Designing a minibinder against a DUF6894 family protein

The site on this target, a DUF6894 family protein from Devosia nitrariae, poses a problem of mixed chemistry. Its helices carry small alanines beside acidic side chains, its strands contribute hydrophobic residues, and its loops are rich in polar and charged groups. A binder has to bury nonpolar surface here without stripping water from polar groups and leaving them unpaired.

Target sequence: MPHYFFDVENGSAFRDYVGRDLASLQAAKREADEALSAAVKNDLSRDTRRDIAINVRDEASIVVLRVALSYSATPPLPQG

Starting minibinder, 65 residues: HSAISAADYGMALESQNFQVRKLRERIEEKRESGEEVSESELRQLERAKKYAEILEKEYLEALAQ

Every structure and every change in binding described here is computed, not measured. The starting design cannot be placed on the target with any confidence. Each mutant is made from the working design, meaning the best design so far, and is compared with it. All mutations are in the binder.

If Y51->I is tested, it should come out ahead of the starting design. The binder now takes up a defined position, in which I51, on helix 2, only grazes the target's V18. So faint a contact does not explain the gain, though removing the bulky tyrosine may let the binder settle against the target. This mutant becomes the working design.

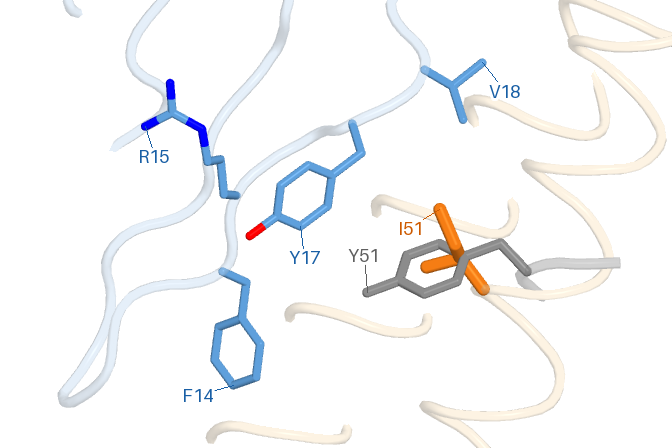
Y51->I near target residues F14, R15, Y17 and V18, with the old side chain in gray, the new one in orange and the target's residues in blue. In every panel, a dashed line is a polar contact in that particular model; the discussion ignores those that don't recur across predictions.

With the working design as the baseline, M11->R together with Q19->W sharply lowers predicted affinity. Both positions are on helix 1. M11 rests against the target's N10, A39, R50 and I52, and Q19 hydrogen bonds to the target's R20, whereas the mutant has no reliable placement. Arginine would bring a positive charge into a partly hydrophobic patch beside R50, and tryptophan would probably forfeit the hydrogen bond. Either could be responsible, and neither is kept.

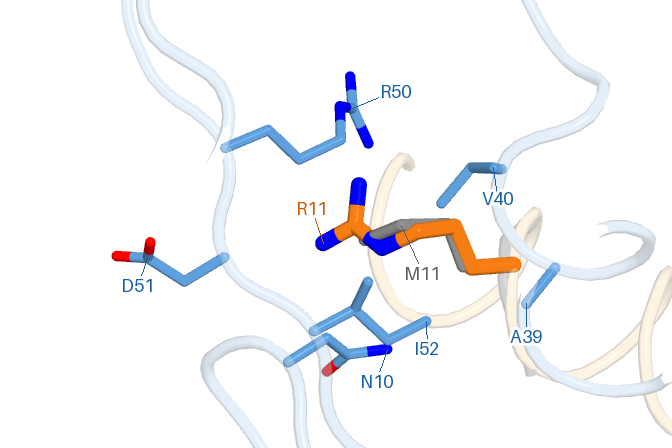
M11->R, laid onto the earlier design's pose, among target residues N10, A39, V40, R50 and I52.

For binding to the target, Q44->A is predicted to be very harmful. Q44, on helix 2, lies against V18 in a target loop, and with alanine there the binder no longer docks convincingly. A methyl group is presumably too short to supply that support. The working design keeps Q44.

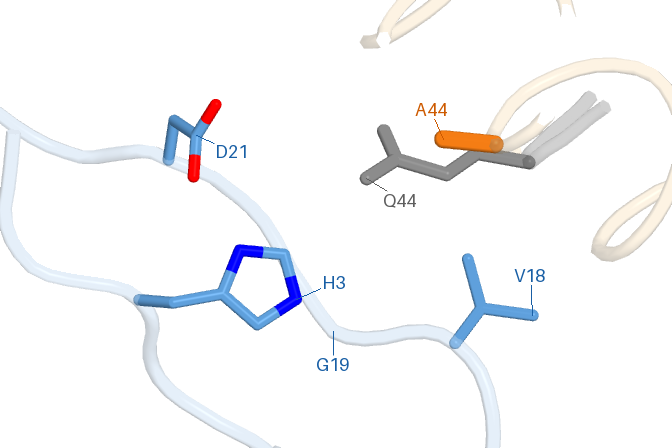
Q44->A with target residues H3, V18, G19 and D21.

S15->I in the binder greatly strengthens predicted binding. The serine, on helix 1, hardly reaches the target's V8, A35, A39 and I54, while isoleucine nestles against them, apparently filling a hydrophobic hollow between helix and strands. Nearby, binder residues D8, M11 and E14 gain contact with the target's S12, D43 and N42 respectively, although the binder's F18 loses touch with the target's A38. I15 is carried forward.

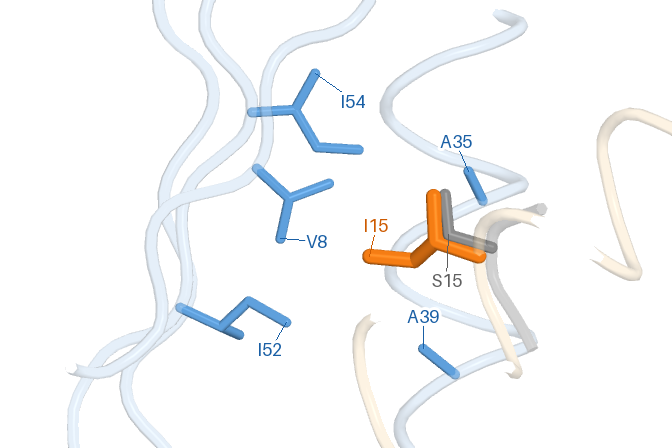
S15->I among target residues V8, A35, A39, I52 and I54.

Applied to this binder, E14->Q is predicted to be about neutral. The glutamate, on helix 1, touches the target's A39 and N42. Glutamine keeps those contacts and adds the target's L44, and the binder's A7 gains a backbone hydrogen bond to the target's R50. The additions bring no clear benefit, and the charge seems dispensable. The working design is unchanged.

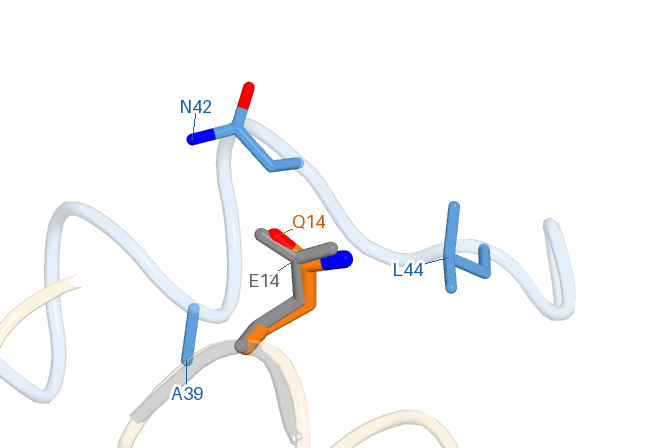
E14->Q beside target residues A39, N42 and L44.

If Y59->F is tested, it should come out roughly level with the working design. Y59, on helix 2, has no lasting contact with the target. Without the hydroxyl, the ring leans on the target's L44, but this contact is perhaps too peripheral to count. Y59 stays.

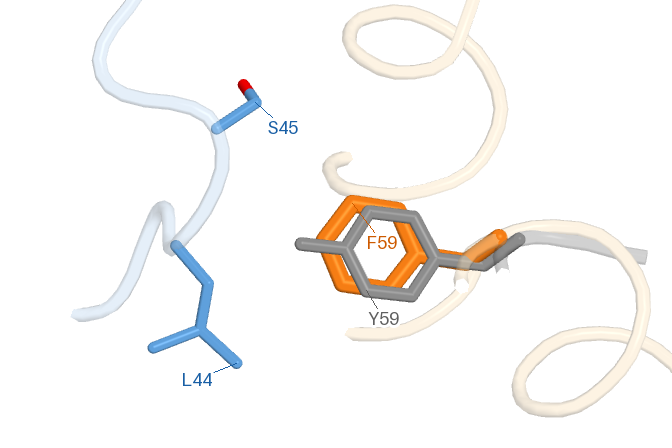
Y59->F near target residues L44 and S45.

Relative to the working design, R47->E with L55->I lowers computed affinity by a wide margin. On helix 2, R47 lies along the target's V18 and L55 meets the target's F14. Glutamate only brushes V18, isoleucine makes no steady contact, and the binder's D8 also parts from F14. Poorer cover of these nonpolar loop residues is a plausible cause, though the share of each mutation is unknown. Both are dropped.

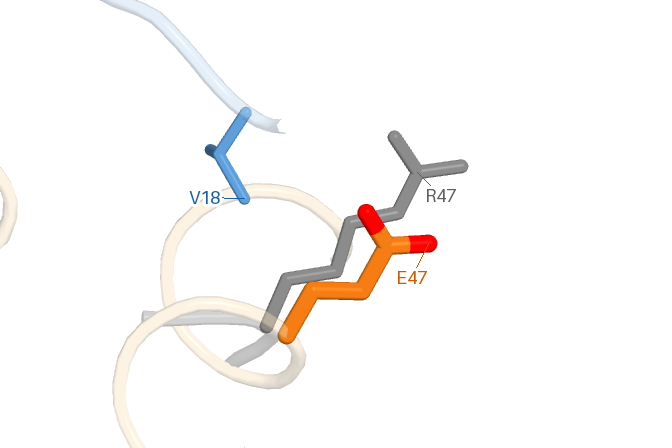
R47->E beside the target's V18.

For binding to the target, M11->I combined with L23->H is predicted to be highly beneficial. On helix 1, M11 now touches the target's A39, V40, D43 and I52, and isoleucine keeps these except V40 while adding N10 and R50. H23 rests on the target's R20 as leucine does, and also hydrogen bonds to the backbone of the target's G19, which a leucine side chain cannot do. The binder's F18 and K22 both settle against the target's E31, though K22 loses its salt bridge to it. The gain may come from a closer fit, the new hydrogen bond or both, and the pair enters the working design.

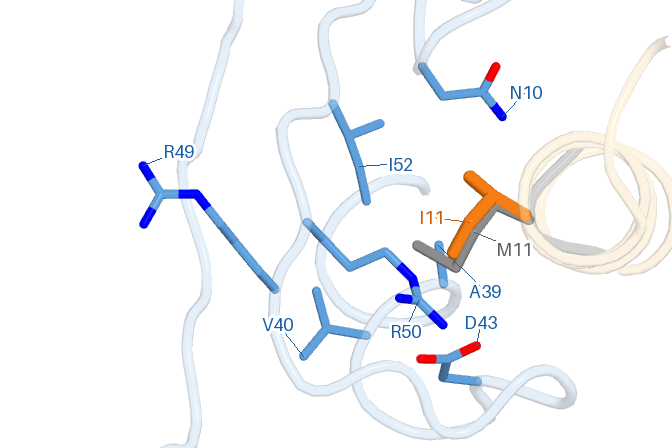
M11->I among target residues N10, A39, V40, D43, R50 and I52.

Applied to this binder, D8->H with K22->Y is predicted to be severely detrimental. On helix 1, D8 fits against the target's N10, G11, S12 and F14, making a backbone hydrogen bond to N10 and a hydrogen bond to S12. K22 touches the target's R20 and E31, with a backbone hydrogen bond to R20 and a salt bridge to E34. The mutant cannot be positioned reliably. Either ring could disrupt a well-matched polar arrangement, and neither is retained.

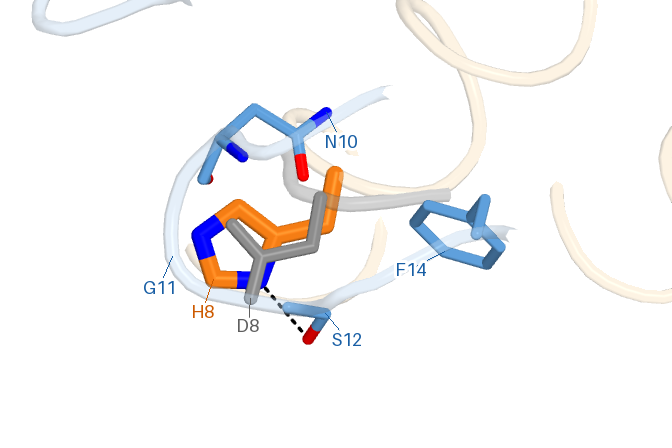
D8->H with target residues N10, G11, S12 and F14.

If F18->R is tested, it should fall behind the working design. F18, on helix 1, lies across the target's E31, E34 and A35. Arginine forms salt bridges with both glutamates and still touches A35, but the binder's K22 loses its bridge to E34 and its contact with E31, and the binder's I11 leaves the target's R50. Arginine may simply compete with K22 for the same partners while giving up a broad nonpolar face. F18 stays.

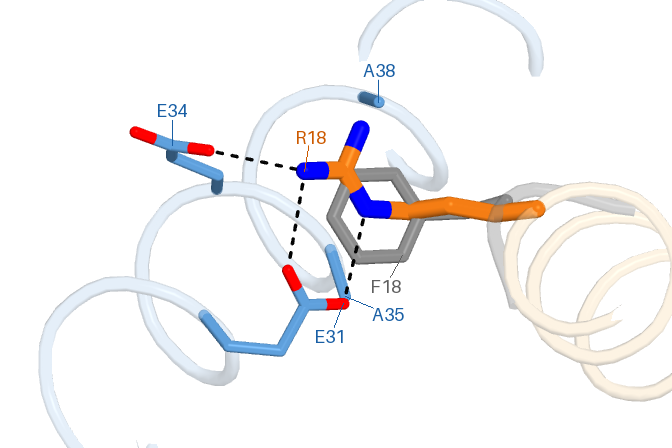
F18->R beside target residues E31, E34, A35 and A38.

With the working design as the baseline, I15->M steeply lowers modelled affinity. Methionine reaches the target's V8, A35 and A39 as isoleucine does, and I54 as well, while the binder's E14 loses contact with A39. These contacts do not account for so large a drop. Possibly the hollow suits a compact, branched side chain, with serine too small and polar and methionine too long and flexible. I15 is retained.

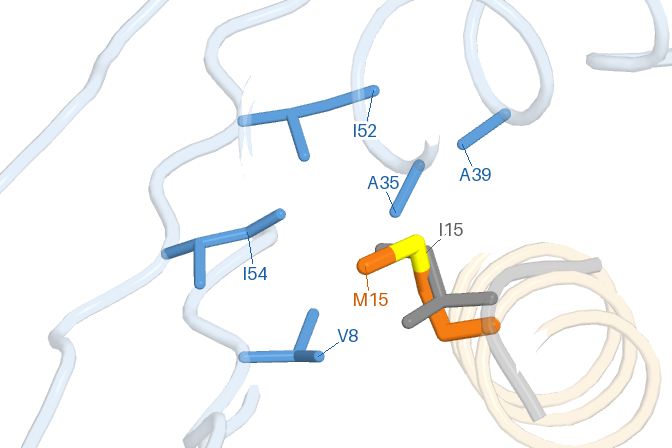
I15->M among target residues V8, A35, A39, I52 and I54.

For binding to the target, D8->L is expected to be very harmful. Leucine preserves the backbone hydrogen bond to the target's N10 and still touches N10 and G11, but it lacks aspartate's hydrogen bond to S12 and its contacts with S12 and F14. The binder's I4 also leaves S12, and its F18 and K22 come away from the target's E31. This suggests that a small hydrogen bond acceptor at this loop helps seat the whole of helix 1. D8 stays.

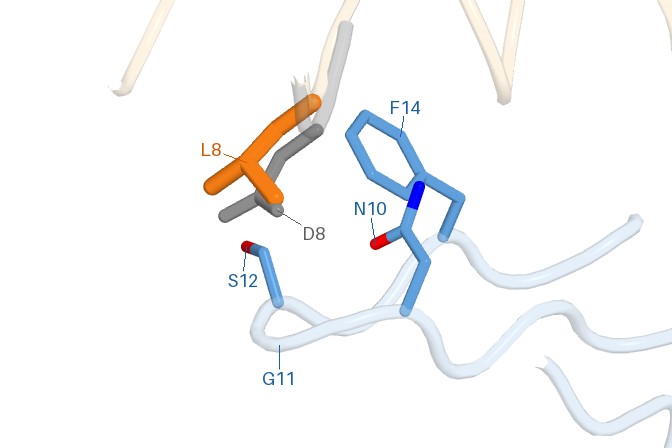
D8->L with target residues N10, G11, S12 and F14.

R26->T with K50->E in the binder leaves predicted binding much as it is. On helix 1, R26 only skims the target's R20, whereas threonine hydrogen bonds to it. Position 50, on helix 2, has no steady target contact with either charge. The binder's R47 loses its hydrogen bond to the backbone of the target's Y17, so the changes may offset each other or may all be minor. The pair is not adopted.

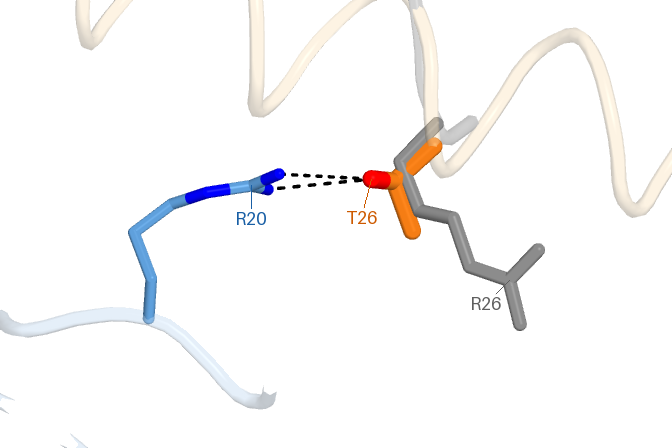
R26->T beside the target's R20.

Applied to this binder, L45->H is predicted to be essentially neutral. Neither leucine nor histidine at this helix 2 position stays in contact with the target, which probably explains the indifference. The working design keeps L45.

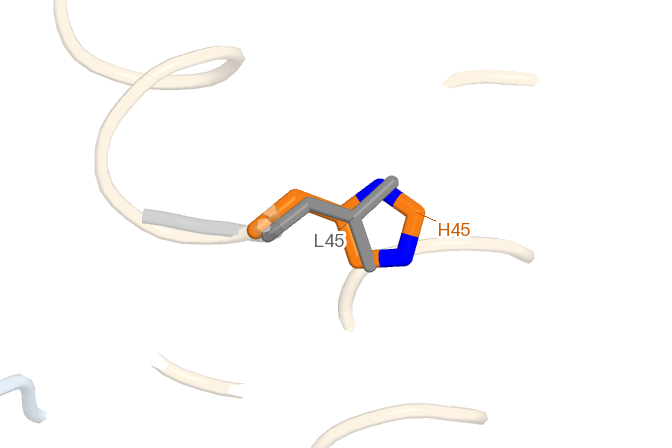
L45->H, with no target residue close enough to be drawn.

If E14->T and R26->T are tested together, they should come out about even with the working design. T14 touches the target's A39 and N42 just as glutamate does, and T26 again turns a glancing contact with the target's R20 into a hydrogen bond. That bond may be worth little more than the bonds to water it replaces. Neither mutation is carried forward.

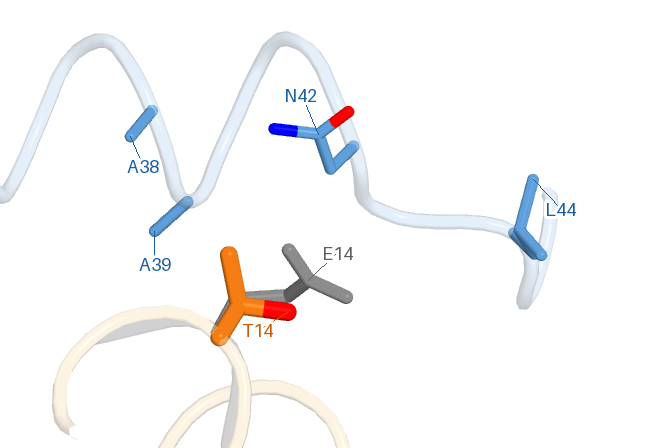
E14->T near target residues A38, A39, N42 and L44.

Against the working design, R26->T with R47->M keeps computed affinity near baseline. T26 makes the same hydrogen bond to the target's R20. M47 gives up arginine's hydrogen bond to the backbone of the target's Y17 but remains against V18. Since glutamate, in the earlier mutant with L55->I, scarcely reaches V18, covering that valine may matter more than the positive charge or the hydrogen bond. The working design is unchanged.

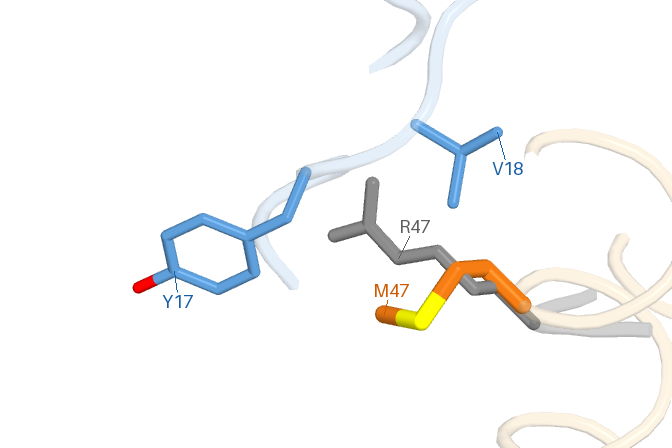
R47->M beside target residues Y17 and V18.

For binding to the target, E56->K is predicted to be inconsequential. This helix 2 position makes no persistent contact before or after, so the reversed charge seems to have no partner to act on. E56 stays.

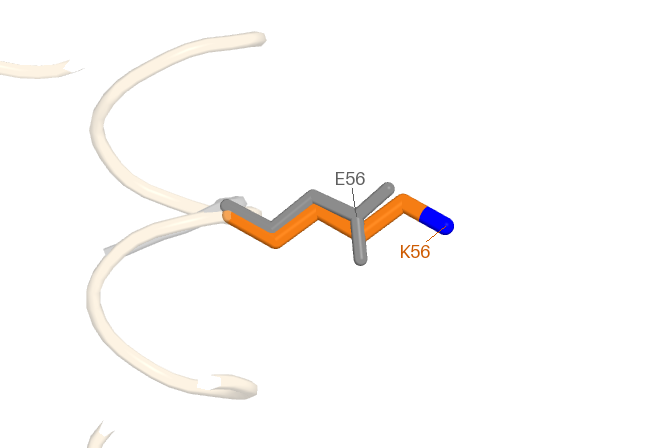
E56->K, with no target residue near enough to be shown.

E14->T alone leaves modelled binding about where it is. Threonine retains glutamate's contacts with the target's A39 and N42 and adds A38. As with glutamine, the position appears to accept a different polar side chain without rewarding it. E14 is kept.

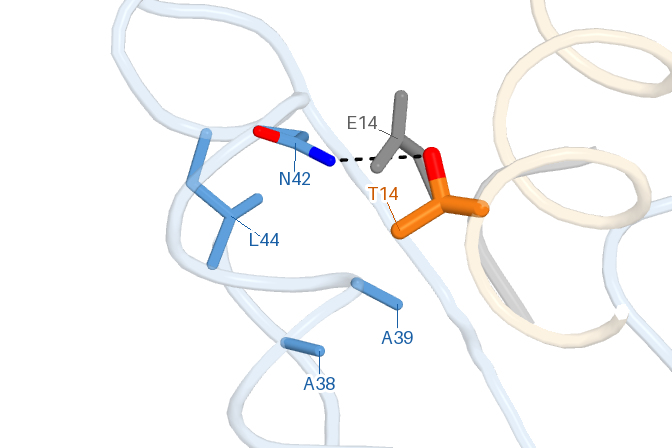
E14->T with target residues A38, A39, N42 and L44.

Applied to this binder, Y59->E is predicted to make little difference. Neither tyrosine nor glutamate holds a contact with the target, and together with the phenylalanine result this suggests that this end of helix 2 contributes little. The mutation is not taken up.

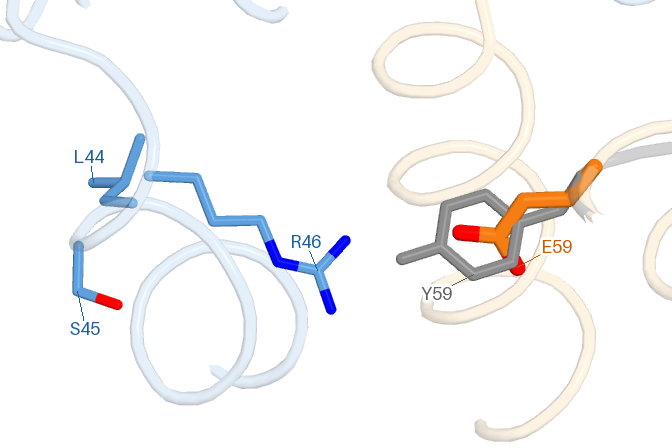
Y59->E near target residues L44, S45 and R46.

The best design overall carries Y51->I, S15->I, M11->I and L23->H. It has a confidently modelled interface and is predicted to bind far better than the starting design.

Final sequence: HSAISAADYGIALEIQNFQVRKHRERIEEKRESGEEVSESELRQLERAKKIAEILEKEYLEALAQ

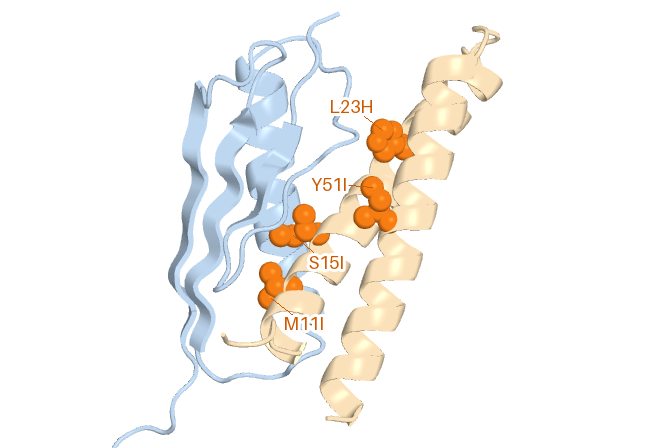
The whole final complex, with the target in pale blue, the binder in pale orange and the side chains that differ from the start as orange spheres.

The predictions favor a binder whose helix 1 presents a hydrophobic center with polar anchors on either side. At the center, binder position 15 does best with isoleucine against the target's V8, A35 and A39, and position 18 prefers phenylalanine to arginine over the target's E31, E34 and A35. On one side, the binder's D8 hydrogen bonds to the target loop at N10 and S12. On the other, its K22 pairs with the target's E34 and its H23 bonds to the backbone of the target's G19. The binder's I11, by the target's A39 and I52, is favored jointly with H23, and the evidence for K22 likewise comes only from a double mutant.

On helix 2, the predictions favor side chains long enough to reach the target's V18, namely glutamine at 44 and arginine or, apparently, methionine at 47. They also favor isoleucine over tyrosine at 51, and probably leucine at 55 against the target's F14. Binder positions 14, 26, 45, 50, 56 and 59 tolerate the substitutions tried without predicted gain. The changes to avoid are serine or methionine at 15, leucine at 8, alanine at 44, and new salt bridges that displace existing contacts.